The target is a DUF930 domain-containing protein from Hyphomicrobiales.

Target sequence: MRRLACALALLLSSAPCSAADAGLAASLRRLEPETRFHQLCDIETMRRIQEEGGPLKPDRMVMDAIRPATATGDTLSGSGAAIRSGGKWYRLAFSCRATGDRMRVLALTYRVGAAIPQKDWESYGLWR

Starting minibinder sequence: MKRYILLKRFPGYEEFEDEDGEKVYVFINLVDPDVDLDDPDEVMDNLYEKYGVDFDDEDSILR

Computed backbone of the complex, before any changes:
Amino acid sequence: MRRLACALALLLSSAPCSAADAGLAASLRRLEPETRFHQLCDIETMRRIQEEGGPLKPDRMVMDAIRPATATGDTLSGSGAAIRSGGKWYRLAFSCRATGDRMRVLALTYRVGAAIPQKDWESYGLWR
Amino acid sequence: MKRYILLKRFPGYEEFEDEDGEKVYVFINLVDPDVDLDDPDEVMDNLYEKYGVDFDDEDSILR
């Protein structure tokens, strides 16, 4: 098989993690690195907000709603992002540092701010 | 073309299962806002239209 000399090594080169983790990693690898960086940081930010146990259960994140996000080196950050929870959008600032291959988050901080008035959603590219 | 079943929705992505029982993960923010995330066929059609990615092809890359 094409996995000849490293058939066992392919099993080892897959991180020793659950099948779900391996499948998510495979899906991330399908993304070009810039897109991968964005998706990795999106899902990790929403996951951590949900895991904090507060009232927010995010289902969508837009990194550049109010202002563009900026990638510098291995850090992707934005001061004008938005996160959706319970049919409302909230201001979000975040900073996300990842490995060079954009497969893992090394550090993440975020602040969720005030709800964005619905009259502003359309101009920010947000929706109900 | 394979059929997919939605198994679970996570913050930022969905877990699908194909006809062979293999897990496939879709990043929700790549899908247009008006697409029904509970309908795997609609989701996959949208990704194919936007990016040309065929999830039946292991070498396809989302752009």
């Amino acid at each position: 098989m094409r996995r000849l000399a490293c058939a066992l090594a392919l099993l080892l080169s897959s991180a020793p993690c659950s099948a779900a983790d391996a499948g998510l990693a495979a899906s991330l690898r399908r993304l070009e690195p810039e897109t991968r960086f964005h998706q990795l940081c999106d899902i990790e930010t929403m996951r951590r907000i949900q895991e904090e146990g507060g009232p927010l259960k995010p289902d969508r994140m837009v990194m550049d709603a109010i202002r563009p996000a900026t990638a510098t080196g291995d850090t992707l950050s934005g001061s004008g992002a938005a996160i959706r929870s319970g049919g409302k959008w909230y201001r979000l600032a975040f900073s996300c540092r990842a490995t060079g291959d954009r497969m893992r988050v090394l550090a993440l901080t975020y602040r969720v701010g005030a709800a964005i008035p619905q009259k502003d959603w359309e101009s920010y590219g947000l929706w109900r | 073309m394979k059929r997919y079943i939605l198994l679970k929705r996570f913050p930022g992505y969905e877990e699908f299962e194909d006809e062979d029982g293999e897990k496939v993960y879709v990043f929700i923010n790549l899908v247009d806002p008006d697409v029904d995330l509970d309908d795997p066929d609609e989701v996959m059609d949208n990704l194919y239209e936007k990016y040309g990615v065929d999830f039946d092809d292991e070498d396809s890359i989302l752009r």

Every structure here is predicted, and every verdict on binding is computed from those structures rather than measured.

What does p.Ser60Leu do to a binder loop residue whose backbone hydrogen-bonds to the target's Arg30? The calculation finds little difference from the starting design, which remains the reference, the best design so far. Leu60 only grazes Arg30, so the lost bond seems to matter little.

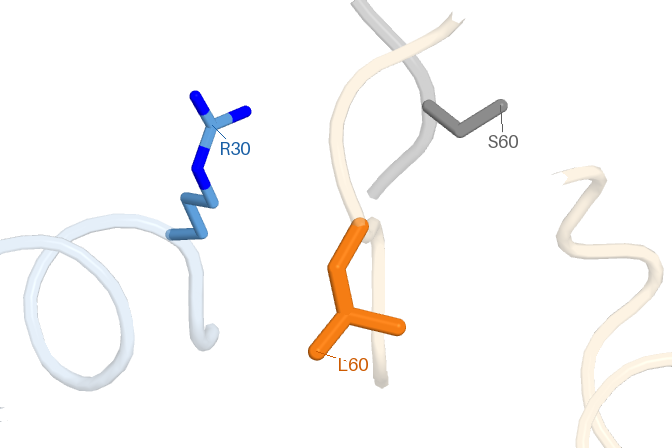
The p.Ser60Leu swap beside target Arg30, with the old binder laid onto the new pose, the old side chain gray, the new one orange and target residues blue. Throughout, dashed lines are the polar contacts of just the one model drawn; the text follows the consensus of the predictions, so the two can differ.

The binder's Leu62, in the tail, forms backbone-to-backbone hydrogen bonds with target Arg30 and Glu32 and rests against Leu31. How does p.Leu62Ile fare? It comes out ahead in the prediction and becomes the reference. The contacts are the same and do not explain the gain, though isoleucine's branch near the backbone may favor the extended shape these bonds need.

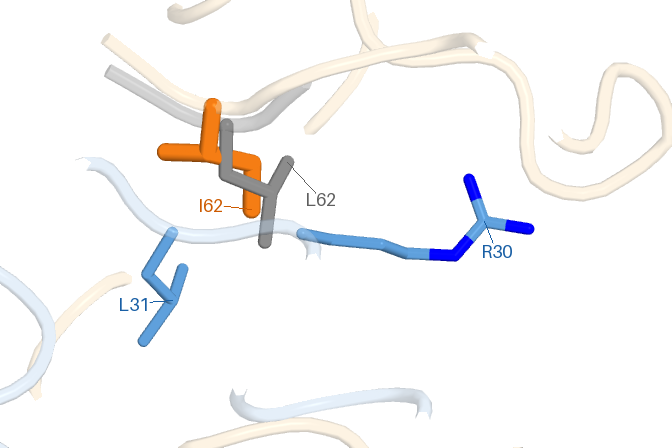
The p.Leu62Ile swap with target Arg30 and Leu31.

What follows from p.Pro11Trp, in a binder loop where proline lies against the target's helical Met46? Predicted affinity is lower, and Pro11 stays. The tryptophan leaves Met46 for target Arg47, Gln50, Lys57 and Pro58. This broader, largely polar surface may be a poor exchange for a nonpolar contact and proline's rigidity.

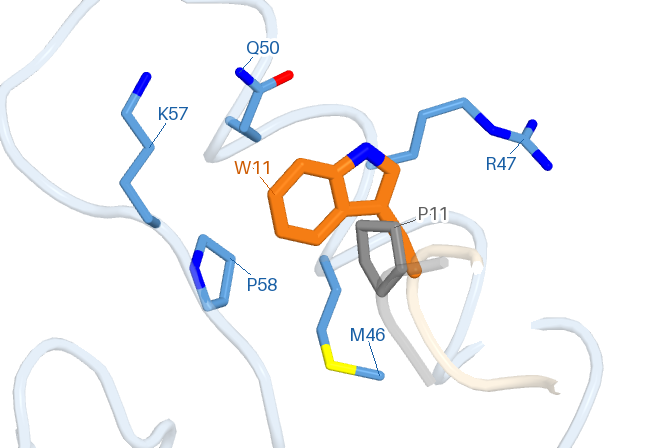
The p.Pro11Trp swap with target Met46, Arg47, Gln50, Lys57 and Pro58.

On the binder's third strand, Phe27 nestles among target Leu24, Ser27, Leu28, Leu31, Gln39 and Ile43. What is the effect of p.Phe27Ala? The mutant falls far behind in the prediction and is dropped. It yields no reliable bound arrangement, probably because a methyl group cannot fill the mostly hydrophobic space that the ring occupied.

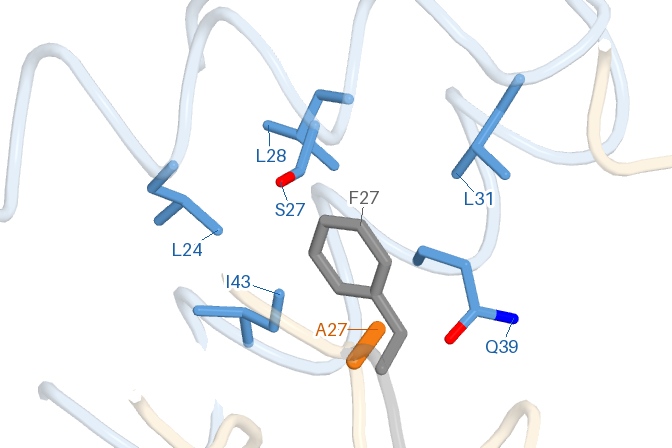
The p.Phe27Ala swap with target Leu24, Ser27, Leu28, Leu31, Gln39 and Ile43.

How does p.Tyr13Trp compare, given that this tyrosine on the binder's second strand covers target Leu24 and Ile43? The calculation disfavors it, so Tyr13 is kept. Tryptophan meets the same residues, and the backbone of binder Val31 gains a hydrogen bond to target Arg60. The contacts do not explain the loss; the ring's shape or the missing hydroxyl may matter.

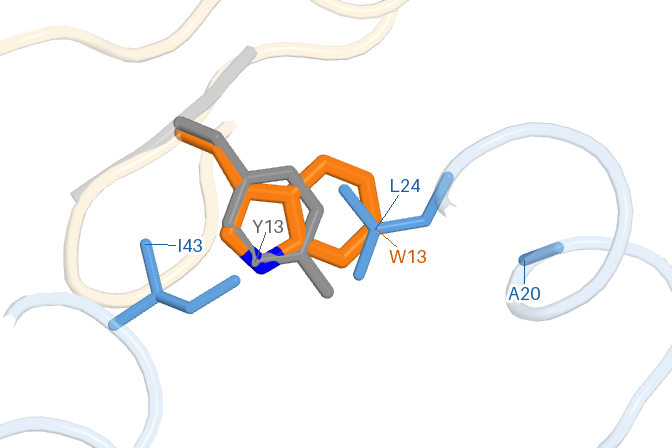
The p.Tyr13Trp swap with target Ala20, Leu24 and Ile43.

The binder's Phe55 leans on target Arg30 from a loop. Where does p.Phe55Ile leave the design? It is about level in the prediction, and the reference is unchanged. Ile55 hydrogen-bonds to Arg30 through its backbone, and binder Ser60 adds a bond to that arginine, perhaps offsetting the lost ring contact.

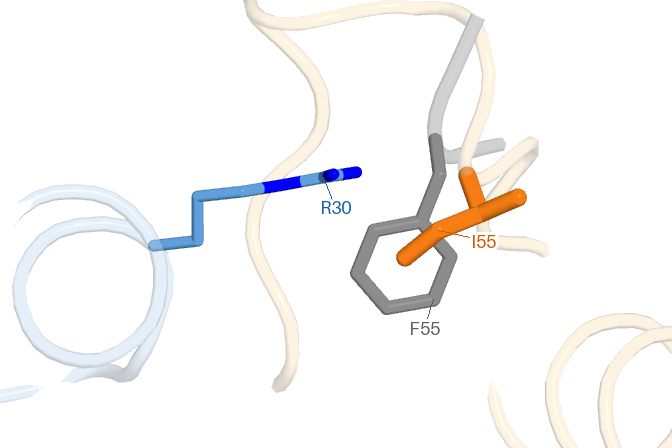
The p.Phe55Ile swap with target Arg30.

What happens with p.Pro33Val, where the binder's loop proline sits against target Trp127? Predicted affinity is much lower, and the proline is retained. The mutant cannot be placed on the target with confidence. Proline both stacks well on aromatic rings and restrains a loop, and valine may fail in either role despite its similar size.

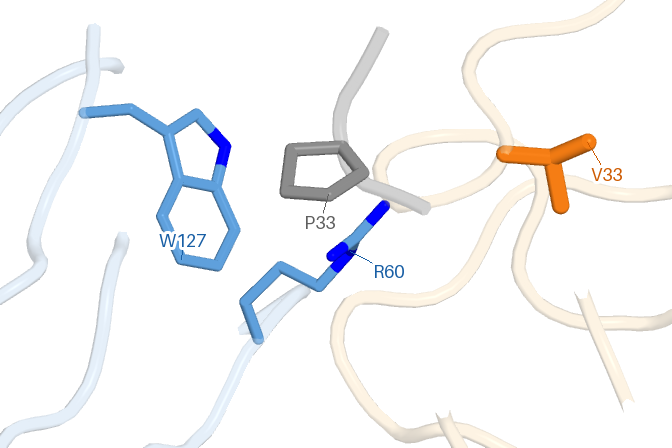
The p.Pro33Val swap with target Arg60 and Trp127, the mutant laid onto the earlier design's pose.

In the binder's tail, Ile61 just brushes target Arg30 and Glu32. Does p.Ile61Tyr change the picture? The calculation shows no clear preference, and Ile61 stays. Tyr61 lies along target Arg30, Leu31 and Glu32 and hydrogen-bonds to the backbone of Leu31 and Glu32. These added contacts may only repay the cost of taking polar groups out of water.

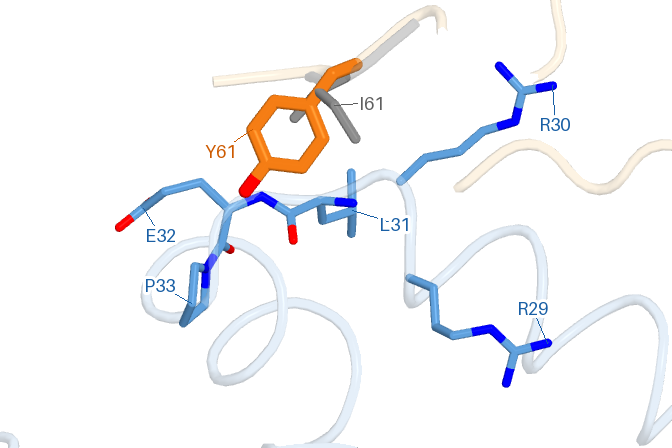
The p.Ile61Tyr swap with target Arg29, Arg30, Leu31, Glu32 and Pro33.

What about p.Val53Gln, at a binder loop position in faint contact with target Arg30? Predicted affinity hardly moves, and the swap is not adopted. Gln53 finds no lasting partner. Elsewhere, binder Val31 and Asp54 gain backbone hydrogen bonds to target Arg60 and Arg30, respectively, and binder Ile61 meets target Glu32. Binder Tyr25 loses its backbone bond to target Ser27, and binder Phe55 leaves Arg30, so gains and losses may cancel.

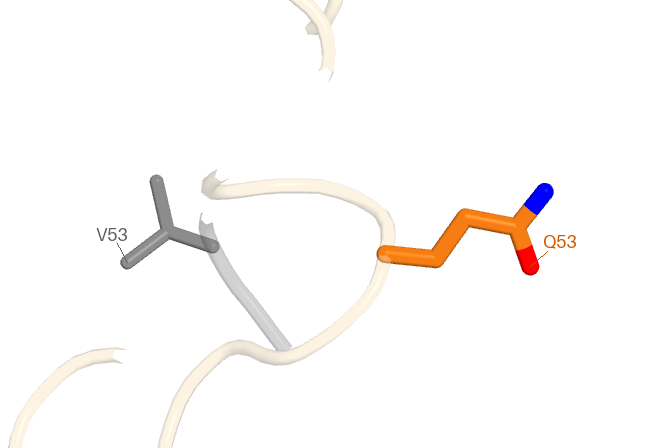
The p.Val53Gln swap, with the old binder laid onto the new pose and no target residue close enough to draw.

Val24, on the binder's third strand, makes only glancing contact with target Ser27. How is p.Val24Ala judged? It comes out behind in the prediction, leaving Val24 in place. Ala24 has no persistent target contact, and binder Phe55 comes away from target Arg30. Valine suits strands better than alanine does, so the cost may lie in the binder's own fold.

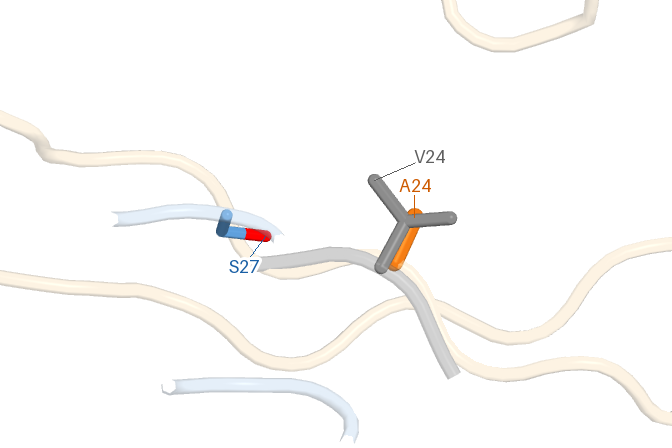
The p.Val24Ala swap with target Ser27.

What does p.Asp57Pro mean for a binder loop whose backbone hydrogen-bonds here to target Arg30? The calculation strongly disfavors the mutant, and it is set aside. Pro57 makes no stable contact, binder Phe55 parts from Arg30, and binder Tyr25 loses its backbone bond to target Ser27. Proline's restricted geometry may bend the loop out of the shape that receives the arginine.

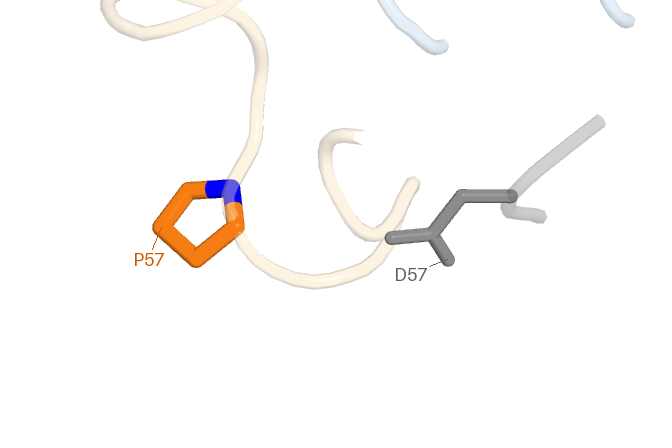
The p.Asp57Pro swap, with the old binder laid onto the new pose and no target residue near enough to show.

The binder's Leu30 presses on target Gln39 from the loop after the third strand. How does p.Leu30His turn out? Its predicted affinity is lower, so leucine stays. His30 touches target Leu31 and Gln39 and hydrogen-bonds to the latter, while binder Ile28 and Val31 gain backbone bonds to target Arg60. The extra bonds may not cover the cost of shielding a polar ring beside the hydrophobic patch.

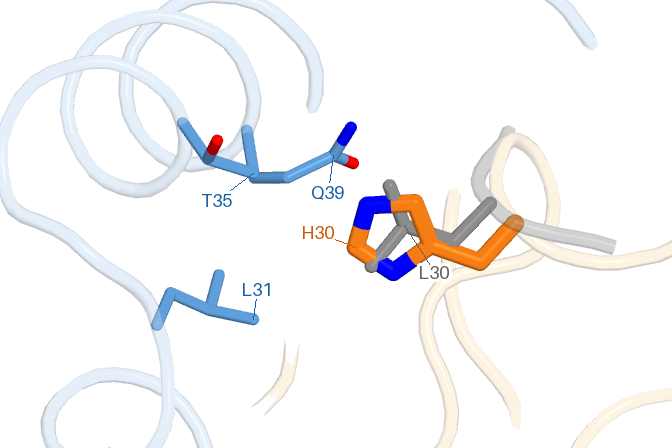
The p.Leu30His swap with target Leu31, Thr35 and Gln39.

What is the result of p.Tyr13Phe, which removes the hydroxyl from the binder ring lying over target Leu24 and Ile43? This mutant trails the reference in the prediction and is discarded. Phe13 keeps the same partners, so the contacts offer no explanation. Since tryptophan also lost ground, the hydroxyl may contribute, perhaps by facing water or supporting the binder's fold.

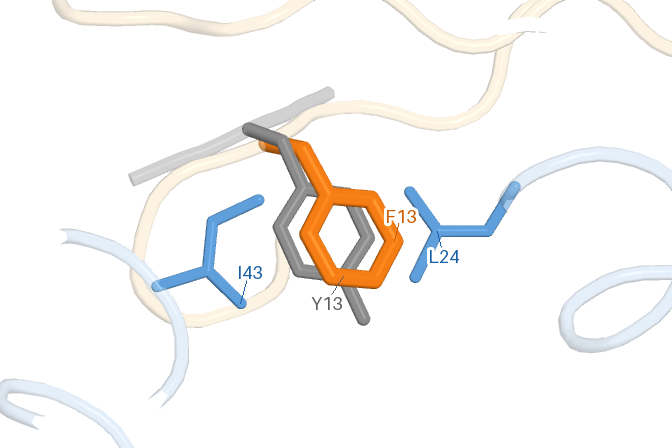
The p.Tyr13Phe swap with target Leu24 and Ile43.

Where does p.Val53Tyr lead, starting from the binder valine that scarcely reaches target Arg30? The mutant comes out far ahead in the prediction and is the new reference. Tyr53 lies against Arg30 and hydrogen-bonds to it, while binder Phe55 loses its contact there. Binder Asp54 and Arg63 gain backbone bonds to target Arg30 and Thr35, respectively. An aromatic face suits arginine's flat, charged end, which could explain why tyrosine helps where glutamine did not.

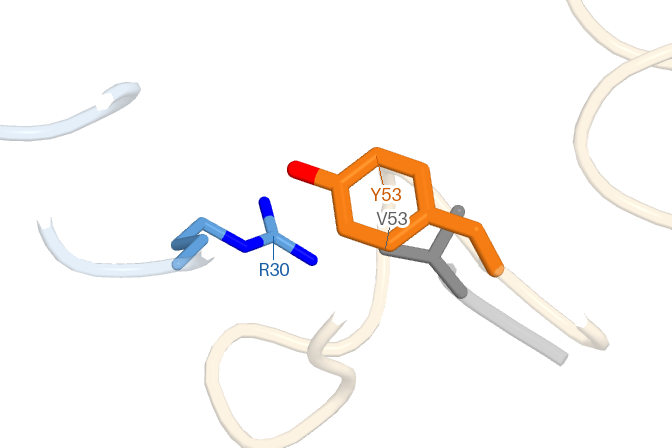
The p.Val53Tyr swap with target Arg30.

The binder's terminal Arg63 lies against target Glu32, forms a salt bridge with it, and hydrogen-bonds through its backbone to target Thr35. What does p.Arg63Tyr do? The prediction is essentially a tie, and Arg63 remains. Tyrosine loses the salt bridge but keeps the other interactions, suggesting that the charge pair adds little at this chain end.

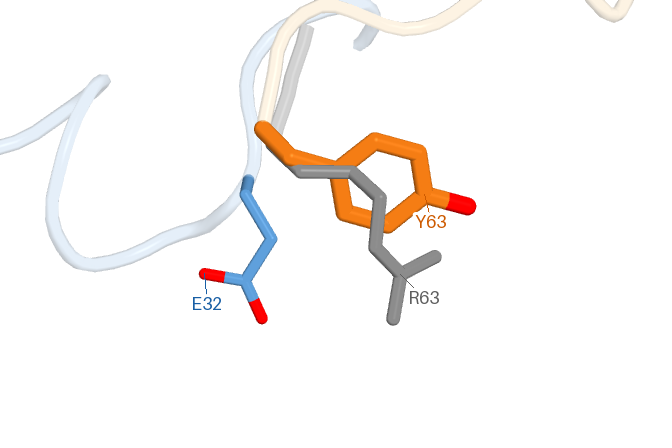
The p.Arg63Tyr swap with target Glu32.

How does p.Ile28Ser affect a binder loop residue that meets target Arg60 through both side-chain contact and a backbone hydrogen bond? Predicted affinity is about the same, and the reference stands. Ser28 preserves the bond, and binder Asn29 now rests against Arg60, possibly standing in for the isoleucine side chain.

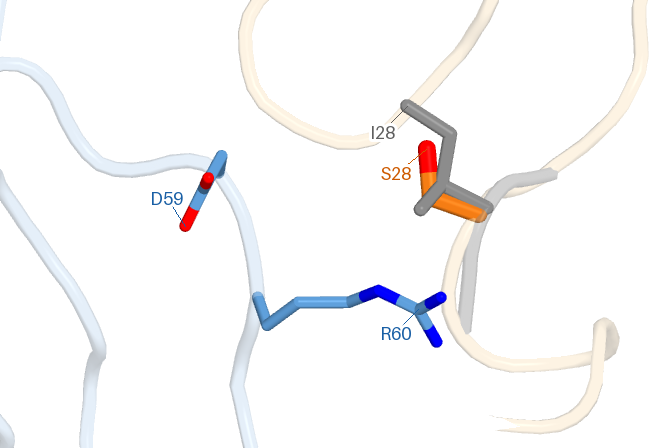
The p.Ile28Ser swap with target Asp59 and Arg60.

What of p.Arg63Lys, which keeps a positive charge where the binder's arginine pairs with target Glu32 and its backbone bonds to Thr35? The calculation rates the two about equally, so arginine is kept. Lys63 retains the Glu32 contact and the backbone bond without forming a salt bridge. As with tyrosine, the backbone seems to matter more than the side chain's identity.

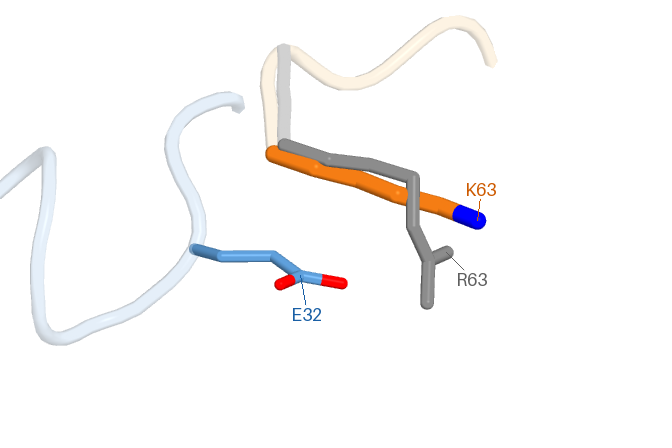
The p.Arg63Lys swap with target Glu32.

How does p.Phe27Leu perform where the binder's ring spans target Leu24, Ser27, Leu28, Leu31, Gln39 and Ile43? Predicted affinity drops sharply, and Phe27 is retained. Leucine reaches only Leu31 and Gln39, and a new hydrogen bond from binder Ser60 to target Arg30 does not make up the loss. Taken with alanine, this suggests that the site needs the ring's size and shape as well as its hydrophobicity.

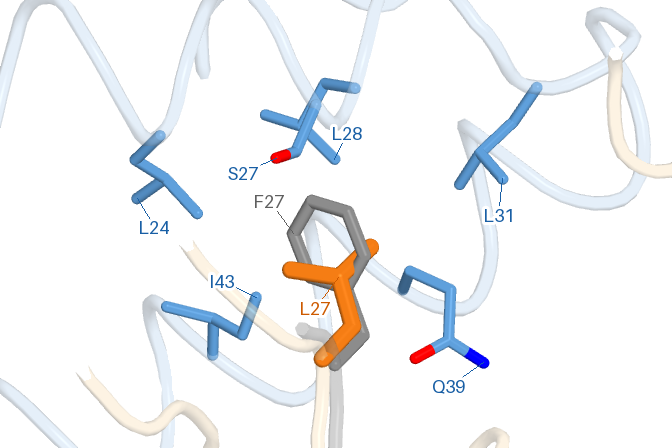
The p.Phe27Leu swap with target Leu24, Ser27, Leu28, Leu31, Gln39 and Ile43.

With Tyr53 in place, the binder's Phe55 meets target Arg30 through a backbone hydrogen bond. What does p.Phe55Pro bring? It is favored by the calculation and becomes the reference. Pro55 keeps the backbone bond, and binder Ser60 gains a bond to Arg30 while Tyr53 loses its own. Proline may hold the loop in a suitable shape, as isoleucine perhaps could not, although that mutant lacked Tyr53.

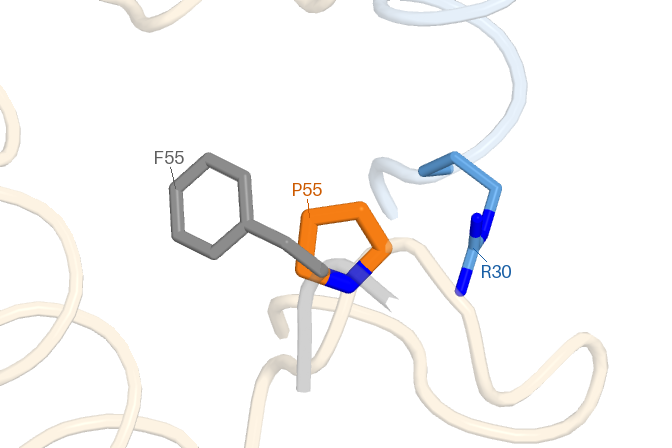
The p.Phe55Pro swap with target Arg30.

The best design overall carries p.Leu62Ile/p.Val53Tyr/p.Phe55Pro. It is far ahead of the starting design in the prediction, and its interface is modelled with confidence.

Final sequence: MKRYILLKRFPGYEEFEDEDGEKVYVFINLVDPDVDLDDPDEVMDNLYEKYGYDPDDEDSIIR

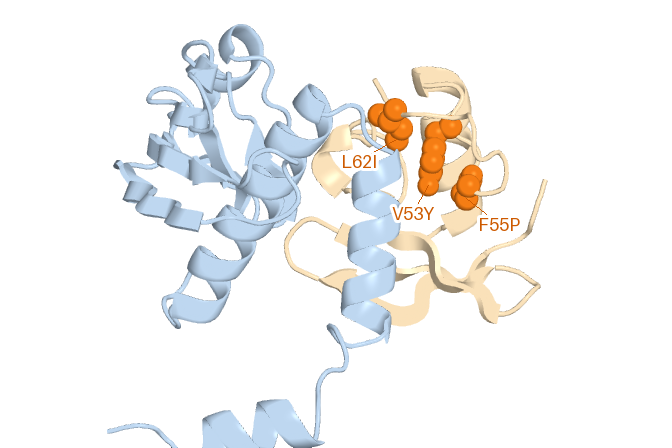
The whole final complex, with the target pale blue, the binder pale orange and the side chains that differ from the start as orange spheres.

What, then, does this target want? The predictions favor covering its hydrophobic helical patch, around Leu24, Leu28 and Ile43, with phenylalanine at binder position 27 and tyrosine at 13. They favor binder Leu30 against target Gln39, and prolines at binder positions 11 and 33 against target Met46 and Trp127.

Target Arg30 is the other focus. Here the calculation prefers a tyrosine ring at binder position 53, proline at 55, and a loop that offers backbone hydrogen bonds from positions 54, 55, 57 and 60. Isoleucine is favored at binder position 62, whose backbone pairs with target Arg30 and Glu32. Binder positions 28, 60, 61 and 63 tolerate the swaps tried, and the salt bridge to target Glu32 appears dispensable.

Within the binder, the predictions argue most strongly against shrinking Phe27, replacing Pro33 with valine or putting proline at 57. They also disfavor tryptophan at 11, other aromatics at 13, alanine at 24 and histidine at 30. Extra contacts or hydrogen bonds alone do not reliably raise predicted affinity.